Nanobody replacements against a putative Mycoplasma plasmid replication protein

This site posed a problem of mixed chemistry: its helices and loops set hydrophobic side chains among lysines, acids and threonines, so a binder had to cover greasy surface without stranding polar groups. The target was a putative plasmid replication protein from Mycoplasma, possibly a single domain of it, and the binder was a nanobody. All structures and binding effects here were computed, and however plausible, they remain unmeasured predictions.

Target sequence: MSWQTSKQKEWCVISYPGESEHLDWKERLSKLPFIVKVATIIHDKDLDKNGNLKKLHRHSILCFEKDVDYTTAKTIIKQIFNIELIQPVYSIKKYYQYFTHSNQPNKFQYNSSKIEHLNGFNITEYR

Starting nanobody: QVQLVESGGGVVQPGRSLRLSCAASGSISSFFLIGWYRQAPGKQRELVASIFTYFDTTNYADSVKGRFTISRDNSKNTMYLQMNSLKPEDTAVYYCYALRLDVSSSEVMSAIKYWGQGTQVTVSS

The two are predicted to dock like this:
């Protein structure tokens, strides 16, 4: 519950394409009256503890241009991805590395070419 | 400062309809979220229906899907809740609700919450 008092620019969410995720989430993002930079990847090859494929899911990092409180971020992200559970991102680089599992050597390694960048997201701007 | 004033509540028999209205003292197109909550005695306030105004999409609580319809008229600064096939469990005080983004702060984006005073809906034979 400590992240529910967070005020920051960077947030992450996991969504489920083909299930609860809005089909038009990119259009929804584009209609906001402010810019949100996004990095996103679909994970379709993750395995559960029994070696079976996990449900297809999307990891997204959203970077607002100014700090946003938790309640406001949650409301906006719910309307885009249809997911209420969001978390603040303490290290963009660490979460971005998780997109490919480069920091998780025992998991499937996704190619960085699968990462989509929207609205000018650029990982080199982060530490 | 924006004021929200509900009307249209009352006592009706099960199966009947009511239409709630919420008049705003300012433009409703300036909110990013508008909607209706309800609170039954002894229960927490719960979302009934909402409109995300930036792309005009609606959301409904499962308990009211197919029976209730939210709508708005921007020219009248008014939102509506059409409540059909009313049931005793719909008995509650209904509140209109709105969120506006606070863009006056240079450092933090937050939402300003607005609540109406509520209108009683009672479904009883």
């Amino acid at each position: 519950m400590s992240w529910q008092t967070s005020k920051q620019k960077e947030w992450c969410v996991i969504s489920y394409p083909g299930e609860s995720e809005h089909l038009d989430w990119k259009e929804r993002l584009s209609k906001l009256p402010f810019i949100v930079k996004v990095a996103t990847i679909i994970h379709d090859k993750d395995l559960d503890k029994n070696g079976n494929l996990k449900k297809l899911h999307r990891h997204s990092i959203l970077c607002f241009e100014k700090d946003v409180d938790y309640t406001t971020a949650k409301t906006i992200i719910k309307q885009i991805f249809n997911i209420e559970l969001i978390q603040p991102v303490y290290s963009i680089k660490k979460y971005y590395q998780y997109f490919t599992h480069s920091n998780q050597p025992n998991k499937f390694q996704y190619n960085s070419s699968k990462i989509e960048h929207l609205n000018g997201f650029n990982i080199t701007e982060y530490r | 400062q924006v004021q929200l004033v509900e009307s249209g509540g009352g006592v009706v028999q099960p199966g009947r309809s009511l239409r709630l209205s919420c008049a705003a003292s300012g433009s409703i197109s300036s909110f990013f979220l508008i909607g209706w909550y309800r609170q039954a005695p002894g229960k927490q306030r719960e979302l009934v229906a909402s409109i995300f105004t930036y792309f005009d999409t609606t959301n409904y609580a499962d308990s009211v899907k197919g029976r209730f319809t939210i709508s708005r008229d921007n020219s009248k600064n008014t939102m509506y809740l059409q409540m059909n096939s009313l049931k005793p469990e719909d008995t509650a005080v209904y509140y209109c609700y709105a969120l506006r983004l606070d863009v006056s702060s240079s450092e933090v984006m937050s939402a300003i919450k607005y609540w109406g005073q509520g209108t009683q809906v009672t479904v009883s034979s």

Numbering is sequential along each chain and follows no antibody scheme. At the start, the binder's CDR1 rested on the target's Thr75, while CDR2 covered target residues Arg28, Lys31, Leu32, Pro33 and Gln79. CDR3 lay against the target's Phe34 and the stretch from Lys66 to Thr72. Each mutant was made from the working design, the best so far, and compared with it.

With glycine in place of the binder's Ser110, predicted affinity fell sharply. Serine had only grazed the target's Asp69 and Thr72, yet the mutant had no reliable pose. Lost contacts hardly explained this; glycine's flexibility may have loosened CDR3. The starting sequence remained the working design.

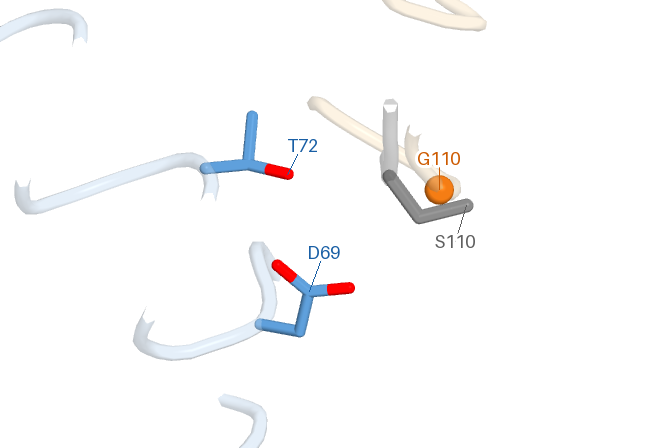
Glycine in place of Ser110, overlaid on the earlier pose near target Asp69 and Thr72, with the old side chain gray, the new orange and the target blue. Throughout, dashed lines are the polar contacts of just the one model drawn; a bond that most other predictions lack is treated as absent in the text.

Isoleucine in place of Val103, with arginine in place of Ala111, ranked higher. Valine had scarcely reached the target's Lys66, whereas Ile103 hydrogen-bonded to it through the backbone. Alanine had offered a backbone bond to target Thr72; arginine bonded to that residue, packed against it and Thr71, and formed a salt bridge with target Asp69. Either replacement could have driven the gain, and both entered the working design.

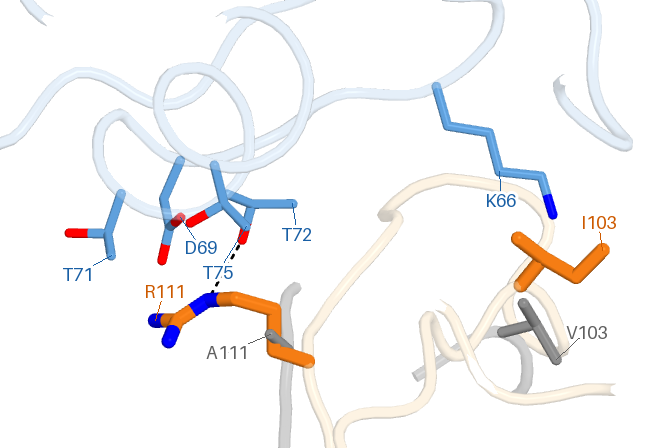
Arginine in place of Ala111 and isoleucine in place of Val103, with target Lys66, Asp69, Thr71 and Thr72.

A mutant with arginine in place of Phe52 and tryptophan in place of Ser106 was predicted to bind far worse. Phenylalanine had rested on the target's Gln79, and serine had just brushed target Lys66. No dependable pose emerged, so neither the new charge nor the added bulk could be singled out.

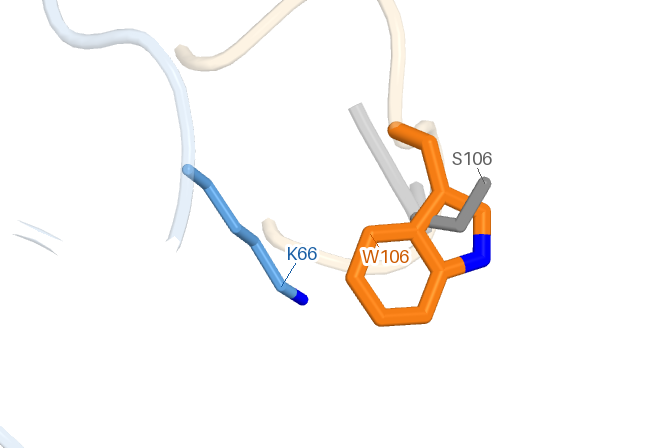
Tryptophan in place of Ser106, overlaid on the earlier pose beside target Lys66.

Predicted affinity was lower with tyrosine in place of Phe55 and proline in place of Ser110. Tyrosine kept phenylalanine's packing on the target's Arg28 and Lys31, reached Gln79 and hydrogen-bonded to the Arg28 backbone. Neither serine nor proline held a steady contact, but the binder's Leu101 lost target Ile76. Proline may have distorted CDR3, though the pair left that unproven.

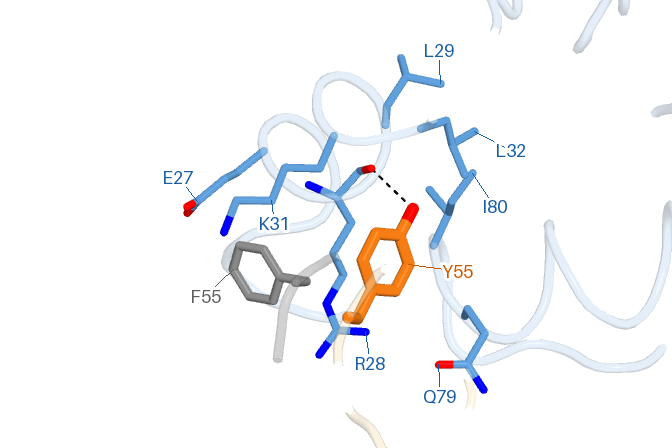
Tyrosine in place of Phe55, with target Arg28, Lys31 and Gln79.

Leucine in place of Arg111 ranked lower. It packed on the target's Thr71, Thr72 and Thr75 and had a backbone bond to Thr72, but could not form the salt bridge to Asp69. A branched hydrocarbon seemed to suit this polar patch less well than arginine.

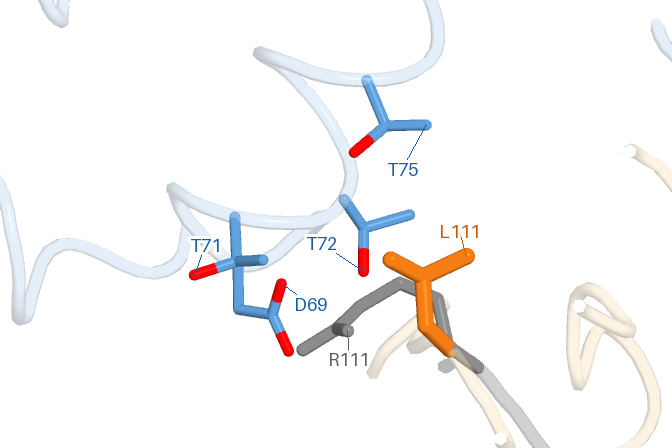
Leucine in place of Arg111, with target Asp69, Thr71, Thr72 and Thr75.

Valine in place of Tyr54 also lowered predicted affinity. The tyrosine had lain against the target's Pro33, while valine touched Lys31 instead. Aromatic rings pack well on proline, and the short side chain probably could not supply that surface.

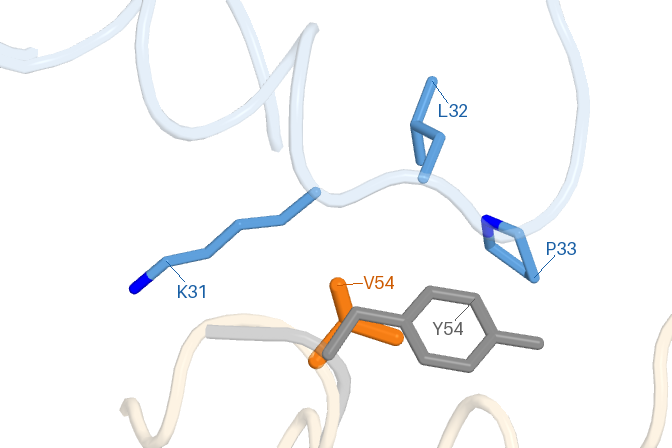
Valine in place of Tyr54, with target Lys31, Leu32 and Pro33.

The mutant with aspartate in place of Phe55 and serine in place of Arg111 was predicted to bind worse. Aspartate still touched the target's Lys31 but gave up the ring's packing on Arg28, despite its complementary charge. Serine bonded to target Thr72 but reached neither Asp69 nor Thr71. The binder's Glu107 also lost its backbone bond to target Asp67, leaving several possible causes.

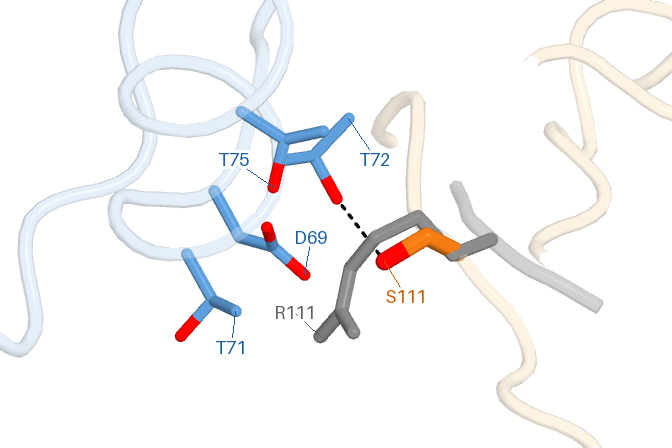
Serine in place of Arg111, with target Asp69, Thr71 and Thr72.

Predicted affinity fell with isoleucine in place of Leu101 and valine in place of Met109. Both original residues had packed on the target's Phe34, and neither replacement did. Ile101 lay on target Thr75 and Ile76, while Val109 kept target Val68 but lost the backbone bond to Asp67. Uncovering Phe34 was a plausible cost.

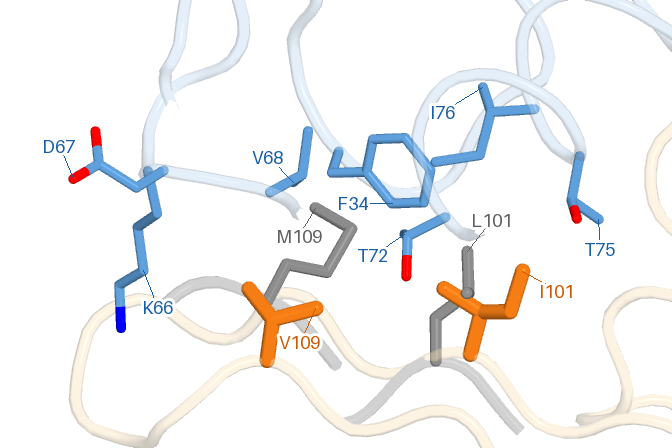
Isoleucine in place of Leu101 and valine in place of Met109, with target Phe34, Asp67, Val68 and Ile76.

Leucine in place of Phe52, together with tyrosine in place of Arg111, ranked far lower. Leucine preserved the contact with the target's Gln79. Tyrosine packed on target Thr71 and Thr72 but made neither the salt bridge nor the hydrogen bond. Elsewhere, binder Phe32 left target Ile76 and binder Glu107 lost its bond to target Asp67, suggesting a wider disturbance.

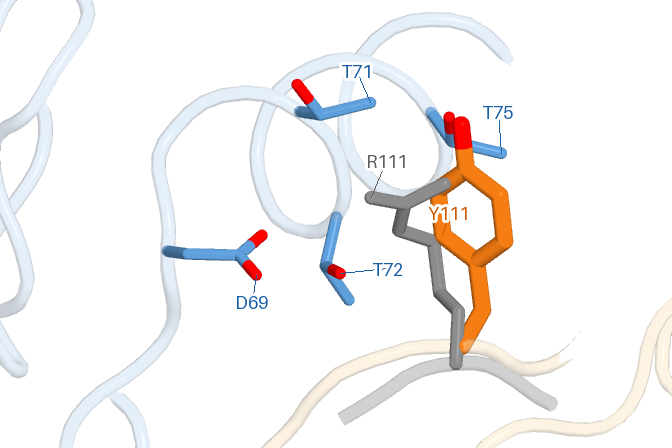
Tyrosine in place of Arg111, with target Asp69, Thr71 and Thr72.

With phenylalanine in place of Tyr54 and alanine in place of Arg111, predicted affinity was about unchanged. Phenylalanine kept a ring on the target's Pro33 and added Lys31. Alanine retained only a backbone bond to target Thr72, but the binder's Met109 regained a backbone bond to target Asp69. These gains may have offset the missing salt bridge. Neither replacement was kept.

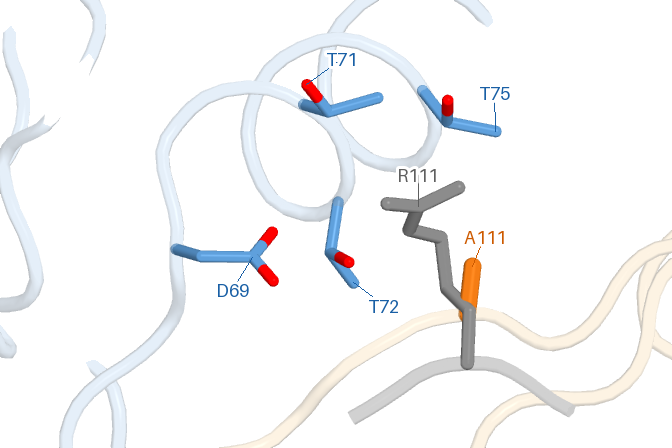
Alanine in place of Arg111, with target Asp69, Thr71 and Thr72.

Threonine in place of Ser105 and arginine in place of Glu107 left the ranking much the same. Threonine lost serine's backbone bond to the target's Lys66, while arginine preserved the backbone pairing with target Asp67. That pairing needs no particular side-chain charge, which may explain why the reversal was tolerated. The working design stayed as it was.

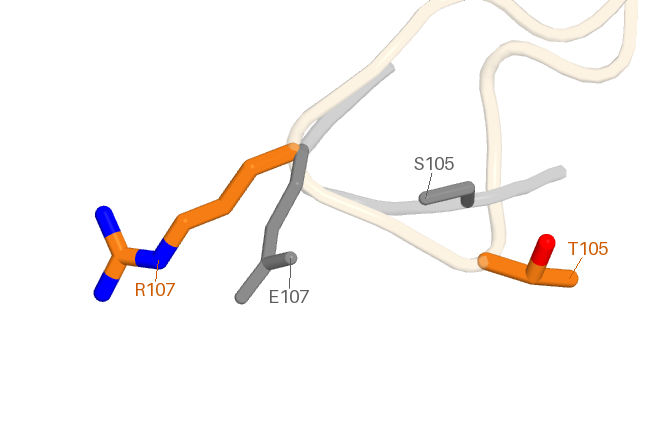
Arginine in place of Glu107 and threonine in place of Ser105, with no target residue near enough to be drawn.

Predicted affinity rose with tyrosine in place of Phe55 and isoleucine in place of Met109. Tyrosine still packed on the target's Arg28 and Lys31, extended to Glu27 and hydrogen-bonded to Asp24. Isoleucine kept methionine's contacts with target Phe34, Val68 and Asp67 and added packing on Lys66. The binder's Thr57 gained a hydrogen bond to target Arg28, although binder Arg111 lost its salt bridge. Since Tyr55 had also appeared in a lower-ranked mutant, its value may have depended on context. Both replacements joined the working design.

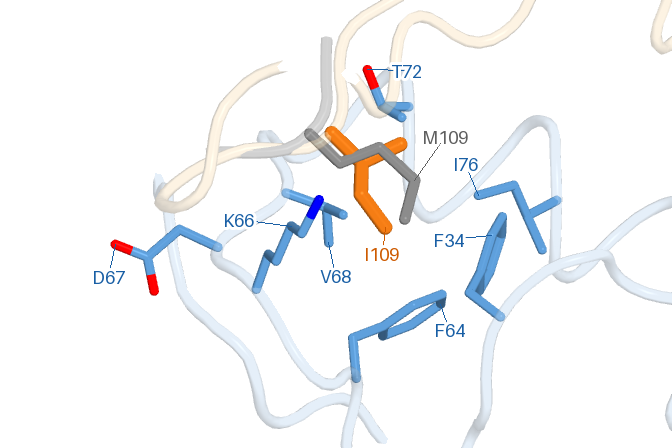
Isoleucine in place of Met109, with target Phe34, Lys66, Asp67 and Val68.

Valine in place of Phe32 and histidine in place of Glu107 gave a much lower predicted affinity. The phenylalanine had spanned the target's Thr75, Ile76 and Gln79, and glutamate had paired with the target's Asp67 backbone. The mutant could not be placed with confidence. Losing the broad ring was a reasonable suspect, but histidine was never tested alone.

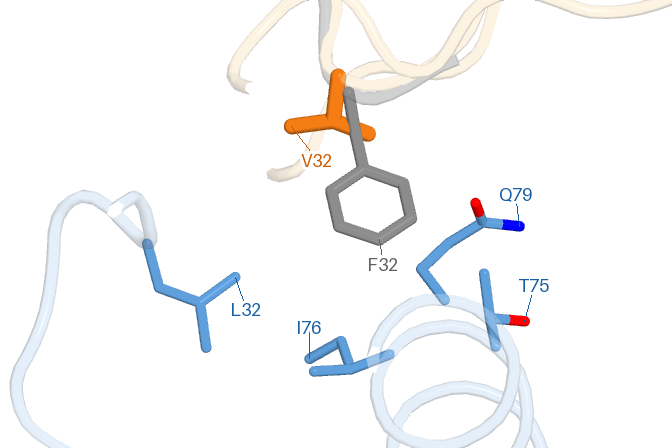
Valine in place of Phe32, overlaid on the earlier pose near target Thr75, Ile76 and Gln79.

Serine in place of Thr57 was predicted to bind better. Threonine had both hydrogen-bonded to and packed on the target's Arg28, and serine kept only the bond. The contacts did not explain the gain, though removing the methyl group may have eased the bond's geometry. Ser57 was carried into the working design.

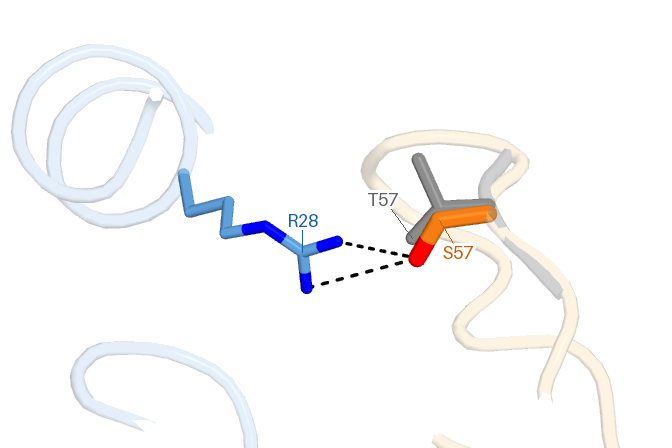
Serine in place of Thr57, with target Arg28.

The ranking dropped steeply with valine in place of Glu107 and tyrosine in place of Ile112. Glutamate had held the backbone bond to the target's Asp67, whereas isoleucine had no consistent target contact. With no trustworthy pose for the mutant, a change in CDR3 shape was only a guess.

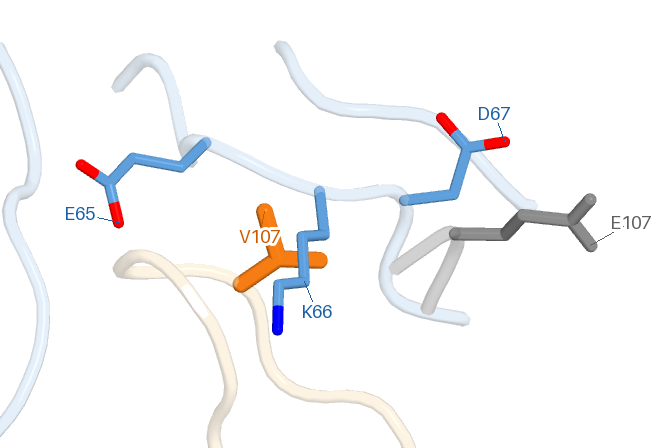
Valine in place of Glu107, overlaid on the earlier pose near target Glu65, Lys66 and Asp67.

Alanine in place of Phe52 and serine in place of Val108 made little difference to predicted affinity. Alanine still touched the target's Gln79 but lost Arg28, and serine lay on target Asp67 where valine had met Lys7. The binder's Tyr55 traded its bond to target Asp24 for one to the Arg28 backbone. Neither original side chain appeared essential, and the pair was not adopted.

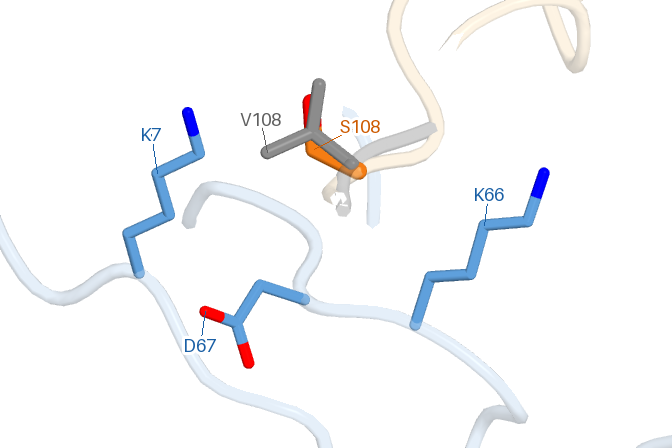
Serine in place of Val108, with target Lys7, Lys66 and Asp67.

The best design overall was the working design carrying Tyr55, Ser57, Ile103, Ile109 and Arg111. It ranked far higher than the start, and its interface was predicted with confidence.

Final nanobody: QVQLVESGGGVVQPGRSLRLSCAASGSISSFFLIGWYRQAPGKQRELVASIFTYYDSTNYADSVKGRFTISRDNSKNTMYLQMNSLKPEDTAVYYCYALRLDISSSEVISRIKYWGQGTQVTVSS

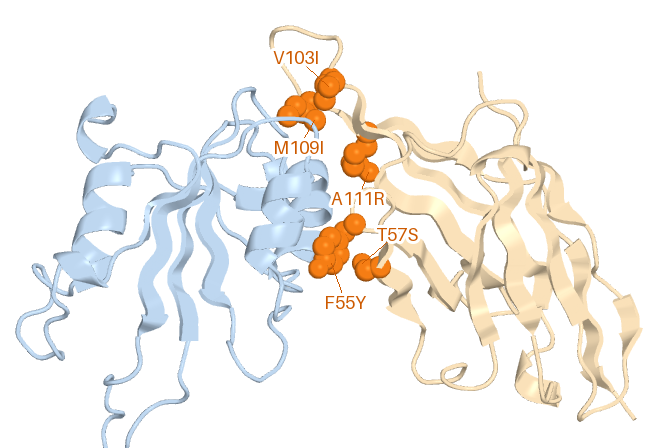
The final complex, with the target pale blue, the binder pale orange and side chains that differ from the start as orange spheres.

The predictions favored hydrophobic cover for the target's Phe34, supplied by binder Leu101, Ile103 and Ile109, alongside backbone bonds from CDR3 to target Lys66 and Asp67. They also favored aromatic rings at binder position 54 against target Pro33, at 55 along target Arg28 and Lys31 and, less certainly, at 32 over target Thr75, Ile76 and Gln79. Serine was preferred to threonine at binder position 57, facing target Arg28. Arginine suited binder position 111 beside target Thr71 and Thr72, although its salt bridge was dispensable and alanine was tolerated in one pair.

The clearest replacements to avoid in the binder were glycine at 110, valine at 54 and leucine at 111, each of which lowered predicted affinity alone. Paired replacements gave weaker grounds for avoiding proline at 110, aspartate at 55, tyrosine at 111 and valine at 32 or 109. Binder positions 52 and 107 accepted some large changes but also featured in steep predicted losses, so their preferences remained unsettled.